Interviewer: The target is the Complex 1 LYR protein domain-containing protein from saccharomyceta.

Target sequence: MTKLSGLQKEVLALYRGWIRMTYRKPRETRPHFLSYIHEEFGKYRDLPRKDFTTVEHLLRVGNKRLKMYSSPDLKDVH

Starting nanobody, numbered sequentially along the chain: DVQLVESGGGLVHPGGSLRLSCAASGRTDGIMDMGWFRQAPGKDREFVAAIIWWVYLEYYADSVQGRFTISRDNDKNSVYLQMNSLKPEDTAVYYCAARRVTLGDDDDRDLFYWGRGTQVTVSS

A model of the two together, with the target as the first chain:
């Protein structure tokens, strides 16, 4: 329970980072980033809460992608 | 800038059910999560349940796990709390809360918004 609660905090932090990154993008492309975020996070809404290994892997991948998508040169996604 | 309006509170017998609703309006872009806190007389406000807005990931206080279910309406800025198997210790004012990401310099300065609260009383 405590470890799962810690992972929930990490999920919120990752989501916060993606939302803030989106609002630094051009206004006309923000909906594309929001759709991307919704689709990616939504893939795992049914993931068993106790599958800690998968959740930790997804957090690592998500943080790595956030760093890449945060580039000022990346202005849109499809 | 975010306005939260709760409804659905009332008086019920132990073992009964209630469904609380919270509607958000105003500047709702950037909402990270929404949820419920409660405050019983003479006690500190305590967390009940929350849902991450865009990914439908829900989490609960241990005291309500398995009895309460939080959900949201995908088409509206509304969140719901289904409260089953109610106990006298669930009696409290229930507050809707929303956390909105600040777009300023500091990520740790997320803003919390609170509703006025709705009374839930569980009594024989």
């Amino acid at each position: 329970m405590t470890k799962l609660s810690g992972l929930q905090k990490e999920v919120l932090a990752l989501y916060r980072g993606w939302i803030r990154m989106t609002y630094r993008k051009p206004r006309e492309t923000r909906p594309h980033f929001l759709s991307y975020i919704h689709e990616e996070f939504g893939k795992y809404r049914d993931l068993p809460r106790k599958d800690f290994t998968t959740v930790e892997h997804l957090l690592r991948v998500g943080n790595k992608r956030l760093k890449m998508y945060s580039s000022p040169d990346l202005k849109d996604v499809h | 800038d975010v306005q939260l309006v709760e409804s659905g509170g009332g008086l019920v017998h132990p073992g009964g059910s209630l469904r609380l609703s919270c509607a958000a309006s105003g500047r709702t872009d950037g909402i990270m999560d929404m949820g419920w806190f409660r405050q019983a007389p003479g006690k500190d406000r305590e967390f009940v349940a929350a849902i991450i807005w865009w990914v439908y990931l829900e989490y609960y206080a241990d005291s309500v796990q398995g009895r309460f279910t939080i959900s949201r309406d995908n088409d509206k800025n509304s969140v719901y709390l289904q409260m089953n198997s109610l106990k006298p210790e669930d009696t409290a004012v229930y507050y809707c809360a929303a956390r909105r990401v600040t777009l300023g310099d500091d990520d740790d300065r997320d803003l919390f918004y609170w509703g006025r609260g709705t009374q839930v009383t569980v009594s024989s």

Designer: Every structure and binding outcome here is a computed prediction, with no measurement behind it.

Interviewer: The first round makes two mutations in the nanobody, Asp29Arg in CDR1 and Val55Leu in CDR2. What happens?

Designer: The model rates the pair less likely to bind than the starting design. One mutation reverses a charge and the other enlarges a hydrophobic side chain, but neither design has a reliable placement on the target, so contacts can't explain the drop.

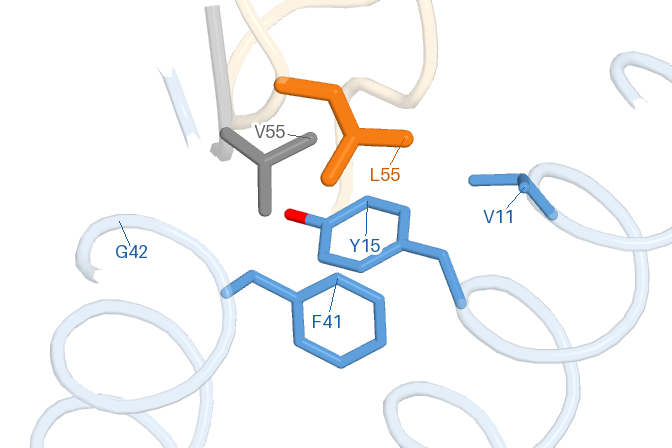
Val55Leu near target Val11, Tyr15, Phe41 and Gly42, with the old side chain gray, the new one orange and target residues blue. Dashes in these pictures mark polar contacts in a single prediction; only those that persist from model to model count as bonds in the text.

Interviewer: What about Trp54Asn in CDR2 with Asp110Tyr in CDR3?

Designer: Predicted binding again becomes less likely. One site loses an aromatic ring, while the other gains one and gives up a charge. The docking is still too uncertain to blame either, and the starting design remains the current lead.

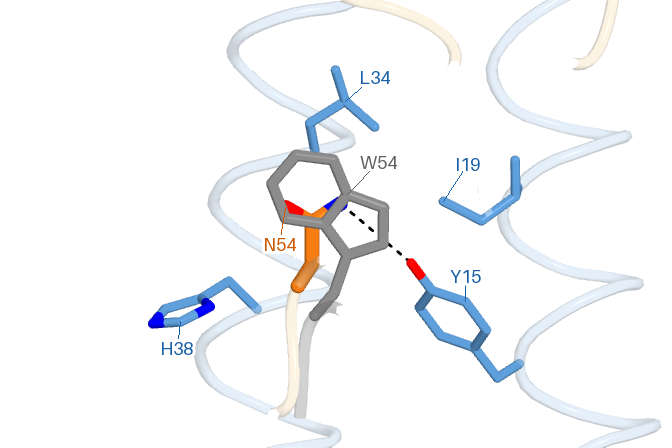
Trp54Asn with target Tyr15, Ile19, Leu34 and His38.

Interviewer: And Glu58Ile alone, in CDR2?

Designer: That is also less likely to bind, by the model, and is dropped. A carboxylate gives way to a branched hydrocarbon, but without a trustworthy pose I can't say what either touches.

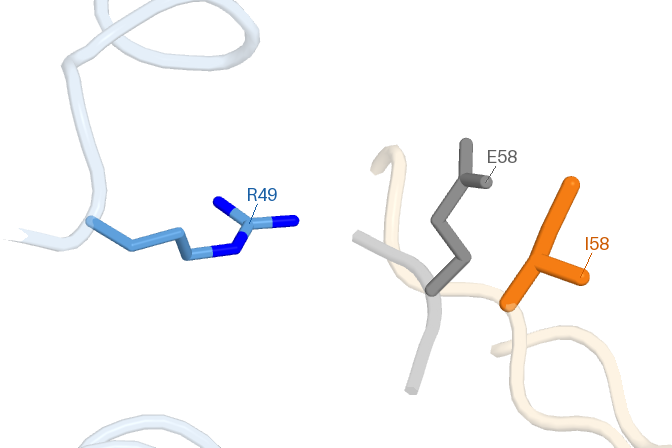
Glu58Ile with target Arg49.

Interviewer: Staying in CDR2, how does Tyr56Asp do?

Designer: The model finds it more likely to bind, and it becomes the current lead. The nanobody now takes up a definite position, with Asp56 just brushing target Arg45. A small acid plausibly suits that positive neighborhood better than a bulky ring, though such light contact is thin evidence for the reason.

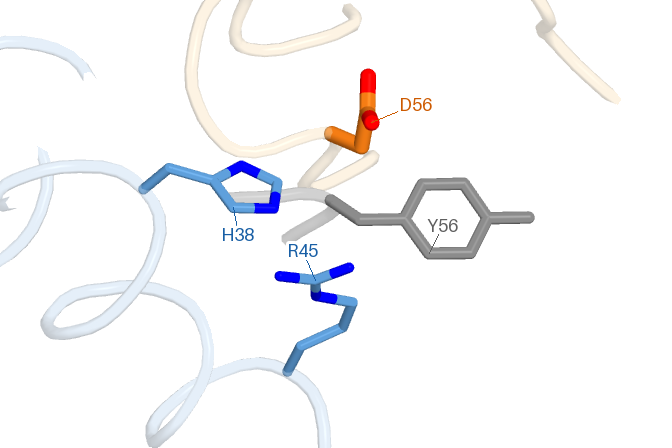
Tyr56Asp with target His38 and Arg45.

Interviewer: Next come Trp54Tyr in CDR2 and Asp108Thr in CDR3.

Designer: Together they raise the predicted likelihood of binding, so both carry forward. Tyr54 keeps the tryptophan's packing against target Tyr15, Ile19 and Leu34, but loses backbone hydrogen bonds to Tyr15 and His38. Thr108 gives up a backbone hydrogen bond to target Arg20 and lies against both Arg20 and Arg24.

Nearby, the nanobody's Asp107 gains a salt bridge to Arg24, although its Arg99 approaches the like-charged Arg20 and some packing elsewhere goes. The new bridge may help, but I can't divide the credit between the mutations.

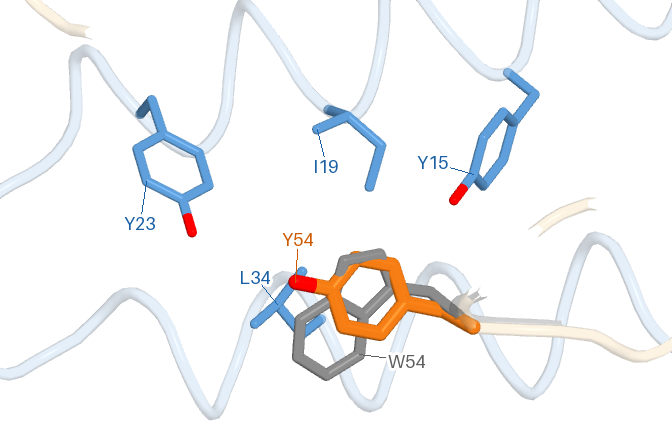
Trp54Tyr with target Tyr15, Ile19, Tyr23 and Leu34.

Interviewer: What do Tyr59Lys in CDR2 and Thr108Val in CDR3 do?

Designer: By the model, binding is about as likely as before, so the current lead stays. Tyr59 rests on target Gln8 and Val11, whereas lysine only grazes Leu12. Valine, shaped like threonine but lacking the hydroxyl, keeps the packing on target Arg20 and Arg24 and adds Tyr23. A loss and a gain may cancel, or neither may matter much.

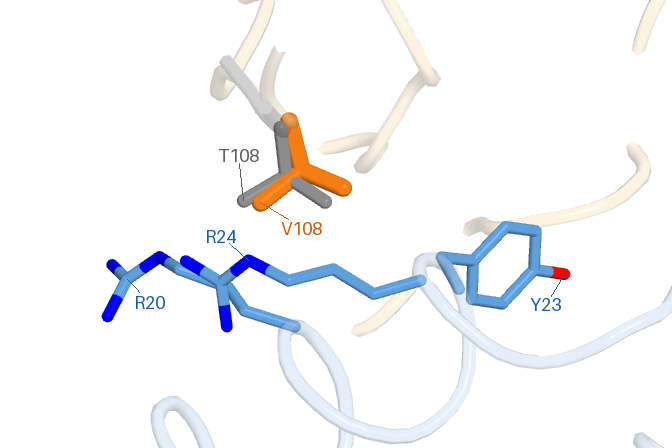
Thr108Val with target Arg20, Tyr23 and Arg24.

Interviewer: How about Asp107Pro in CDR3?

Designer: It makes binding less likely in the model. Proline touches target Arg24 but can't replace the aspartate's salt bridge, and the neighboring Thr108 loses its packing on target Arg20. New contacts with target Tyr23 don't compensate. I infer that the charge is useful, though proline may also constrain the loop.

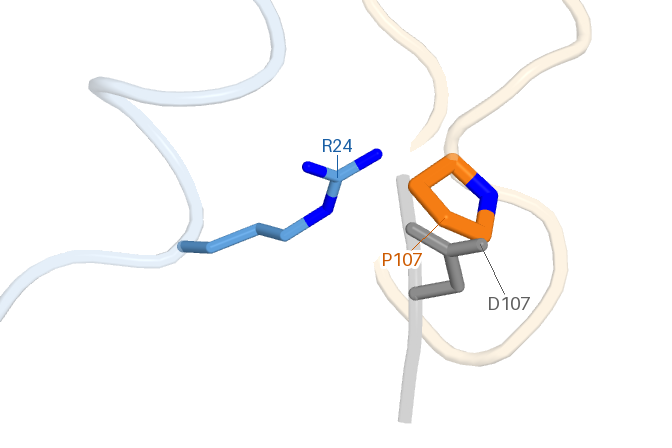
Asp107Pro with target Arg24.

Interviewer: Now Asp33Glu, in CDR1.

Designer: The predicted chance of binding is essentially unchanged, and Asp33 stays. Glutamate preserves the salt bridge to target Arg16 while losing the packing on Leu12, and the nanobody's Glu58 picks up a bridge to target Arg45. This site seems to tolerate a longer side chain that is still acidic.

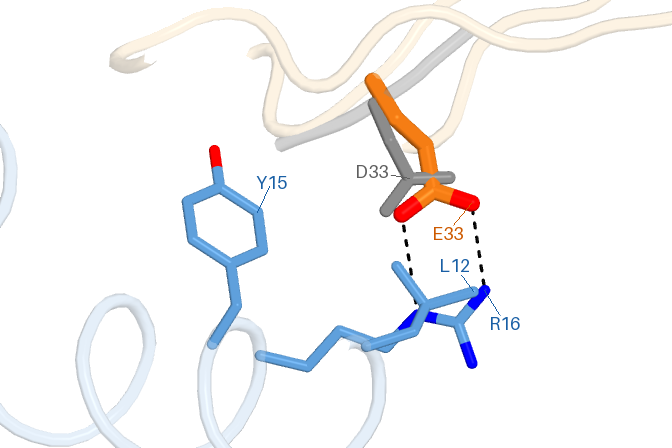
Asp33Glu with target Leu12, Tyr15 and Arg16.

Interviewer: What if Asp56Gly in CDR2 comes with Asp110Gly in CDR3?

Designer: That design is less likely to bind, by the model. Position 56 skims target Arg45 either way. Position 110 loses its salt bridge to target Arg20 and has no lasting contact left, and the bridge from Asp107 to target Arg24 goes too. Those losses are plausible causes, but two glycines could also loosen the loops, and the mutations aren't separated.

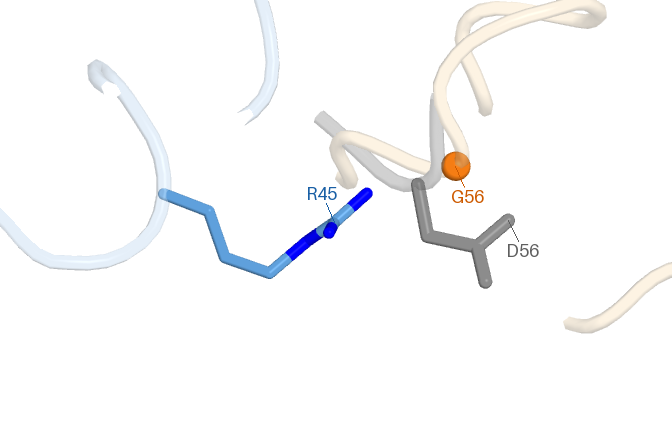
Asp56Gly with target Arg45.

Interviewer: And Leu57Thr in CDR2?

Designer: The model puts it below the current lead, as less likely to bind. Leucine lies against target Tyr44 and Arg45, while the shorter, more polar threonine hardly reaches Arg45 and leaves Tyr44. The site probably needs enough hydrocarbon to cover the ring and the arginine's stalk.

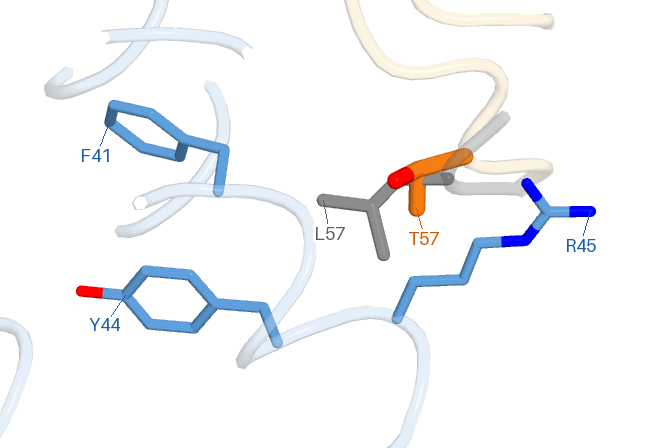
Leu57Thr with target Phe41, Tyr44 and Arg45.

Interviewer: What does Asp110Gln do in CDR3?

Designer: Binding becomes less likely, according to the model. The neutral glutamine packs against target Arg20, but the salt bridge is gone. The design falls back even though its Thr108 gains hydrogen bonds to Arg20 and its Arg99 no longer crowds that positive charge. This suggests that the negative charge at 110 is worth more than those gains.

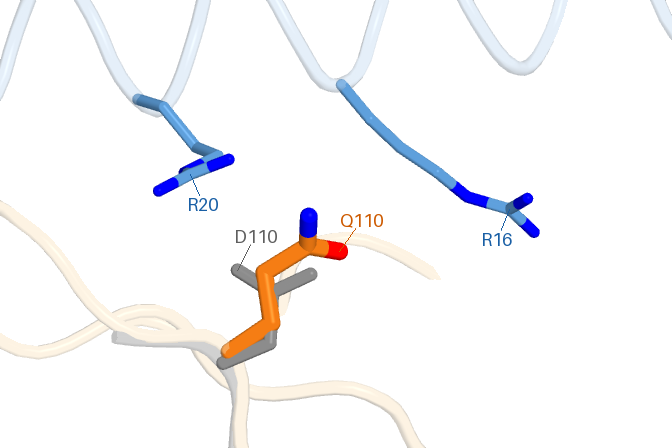
Asp110Gln with target Arg16 and Arg20.

Interviewer: In the same loop, what about Leu103Tyr?

Designer: It lowers the modelled likelihood of binding. Leucine only brushes target Tyr23, Arg24 and Arg30, and tyrosine settles more firmly against Tyr23 and Arg30. But the nanobody loses Asp107's bridge to target Arg24 and Thr108's packing on Arg20. The larger ring may win its own contacts by displacing more useful ones along the loop.

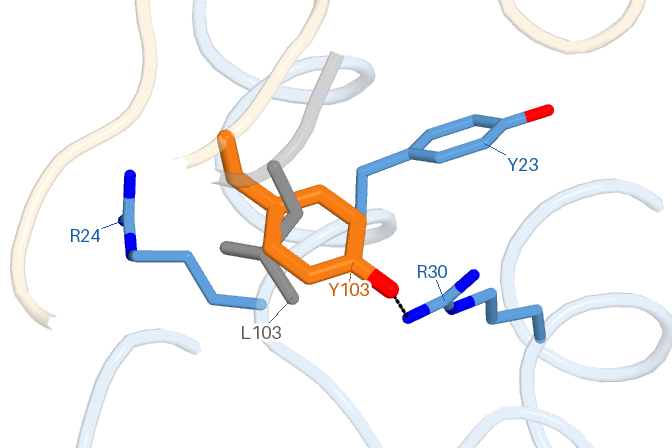
Leu103Tyr with target Tyr23, Arg24 and Arg30.

Interviewer: Back in CDR1, how does Asp33Leu fare?

Designer: It is far less likely to bind, by the model. Aspartate packs on target Leu12 and pairs with Arg16, whereas with leucine the nanobody can no longer be placed reliably. Since glutamate is tolerated here, the missing negative charge is the likeliest explanation.

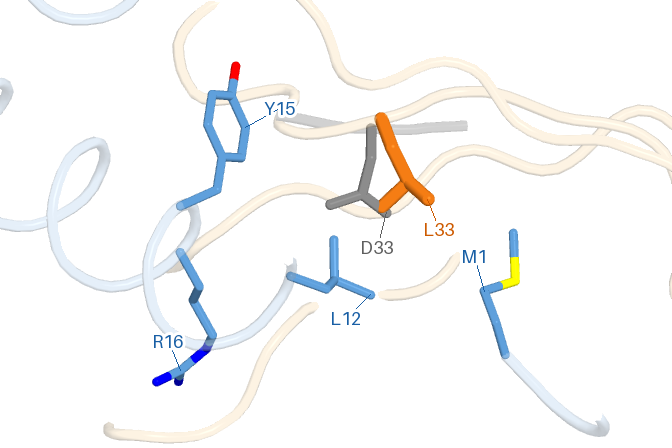
Asp33Leu with target Leu12, Tyr15 and Arg16.

Interviewer: And Asp110Tyr, this time alone on the current lead?

Designer: The predicted likelihood of binding falls sharply. Tyrosine removes the acid that pairs with target Arg20, and no dependable pose remains. Glutamine also removes that charge and costs less, so the ring's bulk may be an additional problem.

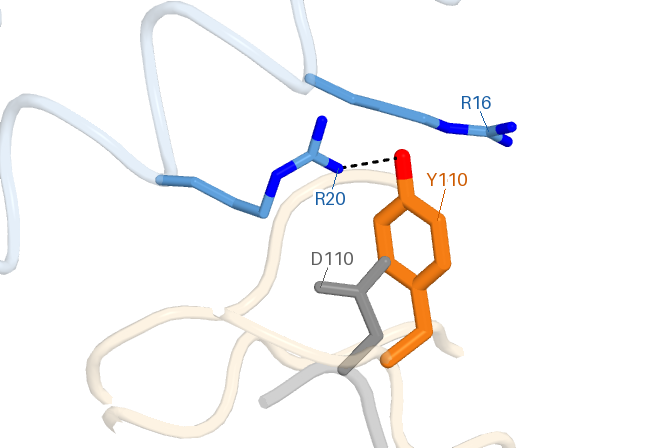
Asp110Tyr with target Arg16 and Arg20.

Interviewer: What comes of Ile52Leu in CDR2?

Designer: The model makes it far more likely to bind, and it becomes the current lead. Both side chains pack against target Leu12 and Tyr15, so the visible changes are in the neighbors. The nanobody's Trp53 gains a backbone hydrogen bond to target Tyr15, its Tyr54 hydrogen bonds to Tyr23, and its Val55 packs on Tyr15.

Leucine is the same size as isoleucine but branches farther from the backbone, which may let the loop seat better against the helix. Some of those contacts also appear in unsuccessful variants, so they don't fully explain a gain this large.

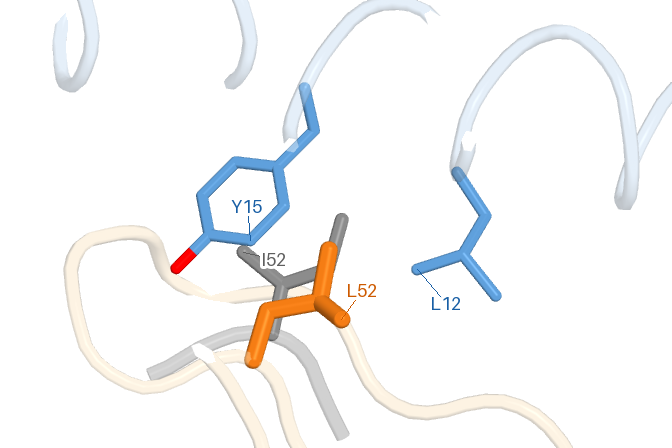
Ile52Leu with target Leu12 and Tyr15.

Interviewer: How about Met32His in CDR1 with Asp56Glu in CDR2?

Designer: The pair is predicted to be less likely to bind. Histidine keeps methionine's backbone hydrogen bond to target Tyr15 and its packing on Arg16 and Ile19. In the current lead, Asp56 hydrogen bonds to target His38, and glutamate loses that while forming a salt bridge with Arg45.

Backbone hydrogen bonds from the nanobody's Gly30 and Trp53, to target Tyr23 and Tyr15 respectively, also disappear. Either mutation could be responsible, and an added salt bridge doesn't guarantee a better design.

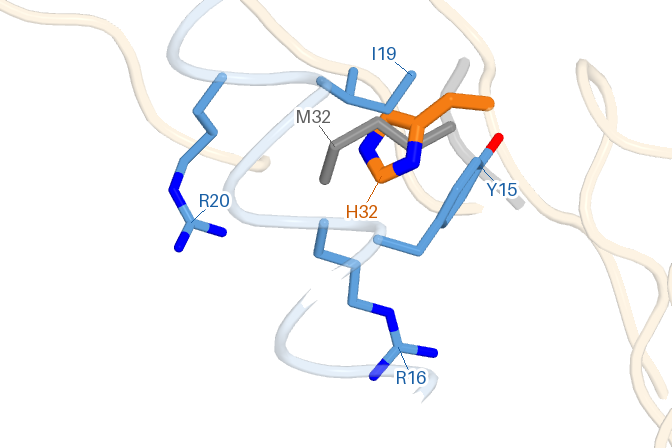
Met32His with target Tyr15, Arg16, Ile19 and Arg20.

Interviewer: What happens with Asp56Tyr, which restores the starting residue?

Designer: The model judges it less likely to bind. Tyrosine packs on target His38 and Arg45 and keeps the backbone hydrogen bond to Arg45, but it loses aspartate's hydrogen bond to His38. Aspartate now comes out ahead of tyrosine in two backgrounds, which suggests that a compact, charged acceptor suits this spot better than aromatic surface.

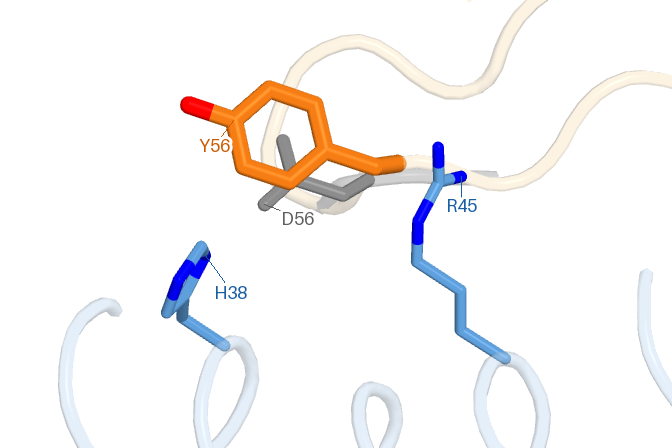
Asp56Tyr with target His38 and Arg45.

Interviewer: And Asp33Ile in CDR1 with Tyr59Ser in CDR2?

Designer: Binding is far less likely by the model. Isoleucine loses the salt bridge to target Arg16 and makes only glancing contact with Leu12 and Tyr15. Serine gives up tyrosine's packing on target Gln8. The nanobody's Leu52 also leaves target Leu12, and its Asp56 loses the bond to His38. The earlier Asp33Leu result points toward position 33, but Tyr59Ser may contribute.

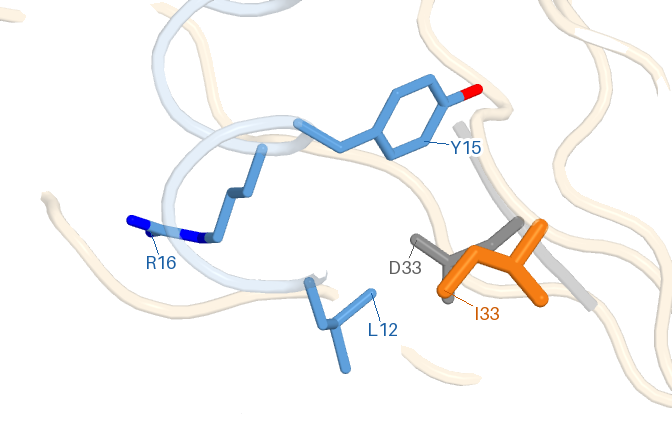
Asp33Ile with target Leu12, Tyr15 and Arg16.

Interviewer: Which design comes out best overall?

Designer: The one carrying Ile52Leu, Trp54Tyr, Tyr56Asp and Asp108Thr. It has a confidently modelled interface and is predicted to be far more likely to bind than the starting design.

Its sequence: DVQLVESGGGLVHPGGSLRLSCAASGRTDGIMDMGWFRQAPGKDREFVAAILWYVDLEYYADSVQGRFTISRDNDKNSVYLQMNSLKPEDTAVYYCAARRVTLGDDDTRDLFYWGRGTQVTVSS

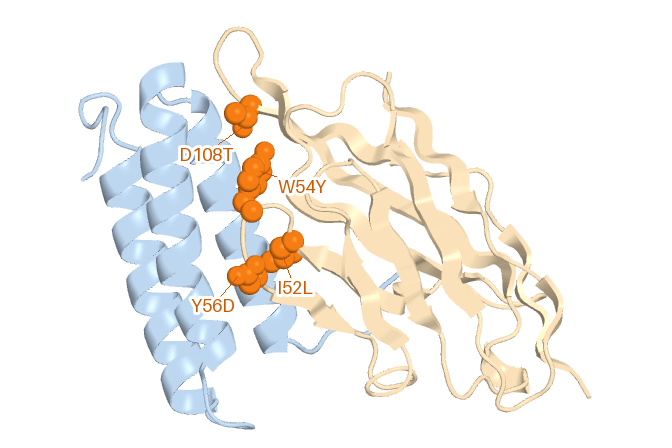
The whole final complex, with the target pale blue, the nanobody pale orange and side chains that differ from the start as orange spheres.

Interviewer: What does this target want from a binder?

Designer: The predictions favor acids facing the arginines on its helices. The nanobody's Asp33 pairs with target Arg16, Asp110 with Arg20, and Asp107 with Arg24. Glutamate serves about as well at 33, but every tested design that removes one of those charges fares worse. Asp56 supplies a short acid beside target His38 and Arg45, and Glu58 bridges to Arg45.

They also favor closely fitted hydrophobic packing from CDR2. That means leucine at 52 against target Leu12 and Tyr15, Tyr54 on Ile19 and Leu34, Val55 on Tyr15, Ile37 and Phe41, and Leu57 on Phe41, Tyr44 and Arg45. Backbone hydrogen bonds from nanobody positions 32, 53 and 54 converge on target Tyr15.

On these predictions, avoid hydrophobic replacements for Asp33, tyrosine at 56, 103 or 110, proline at 107, and a short polar residue at 57. Extra contact at one position can cost more useful contacts along the rest of its loop.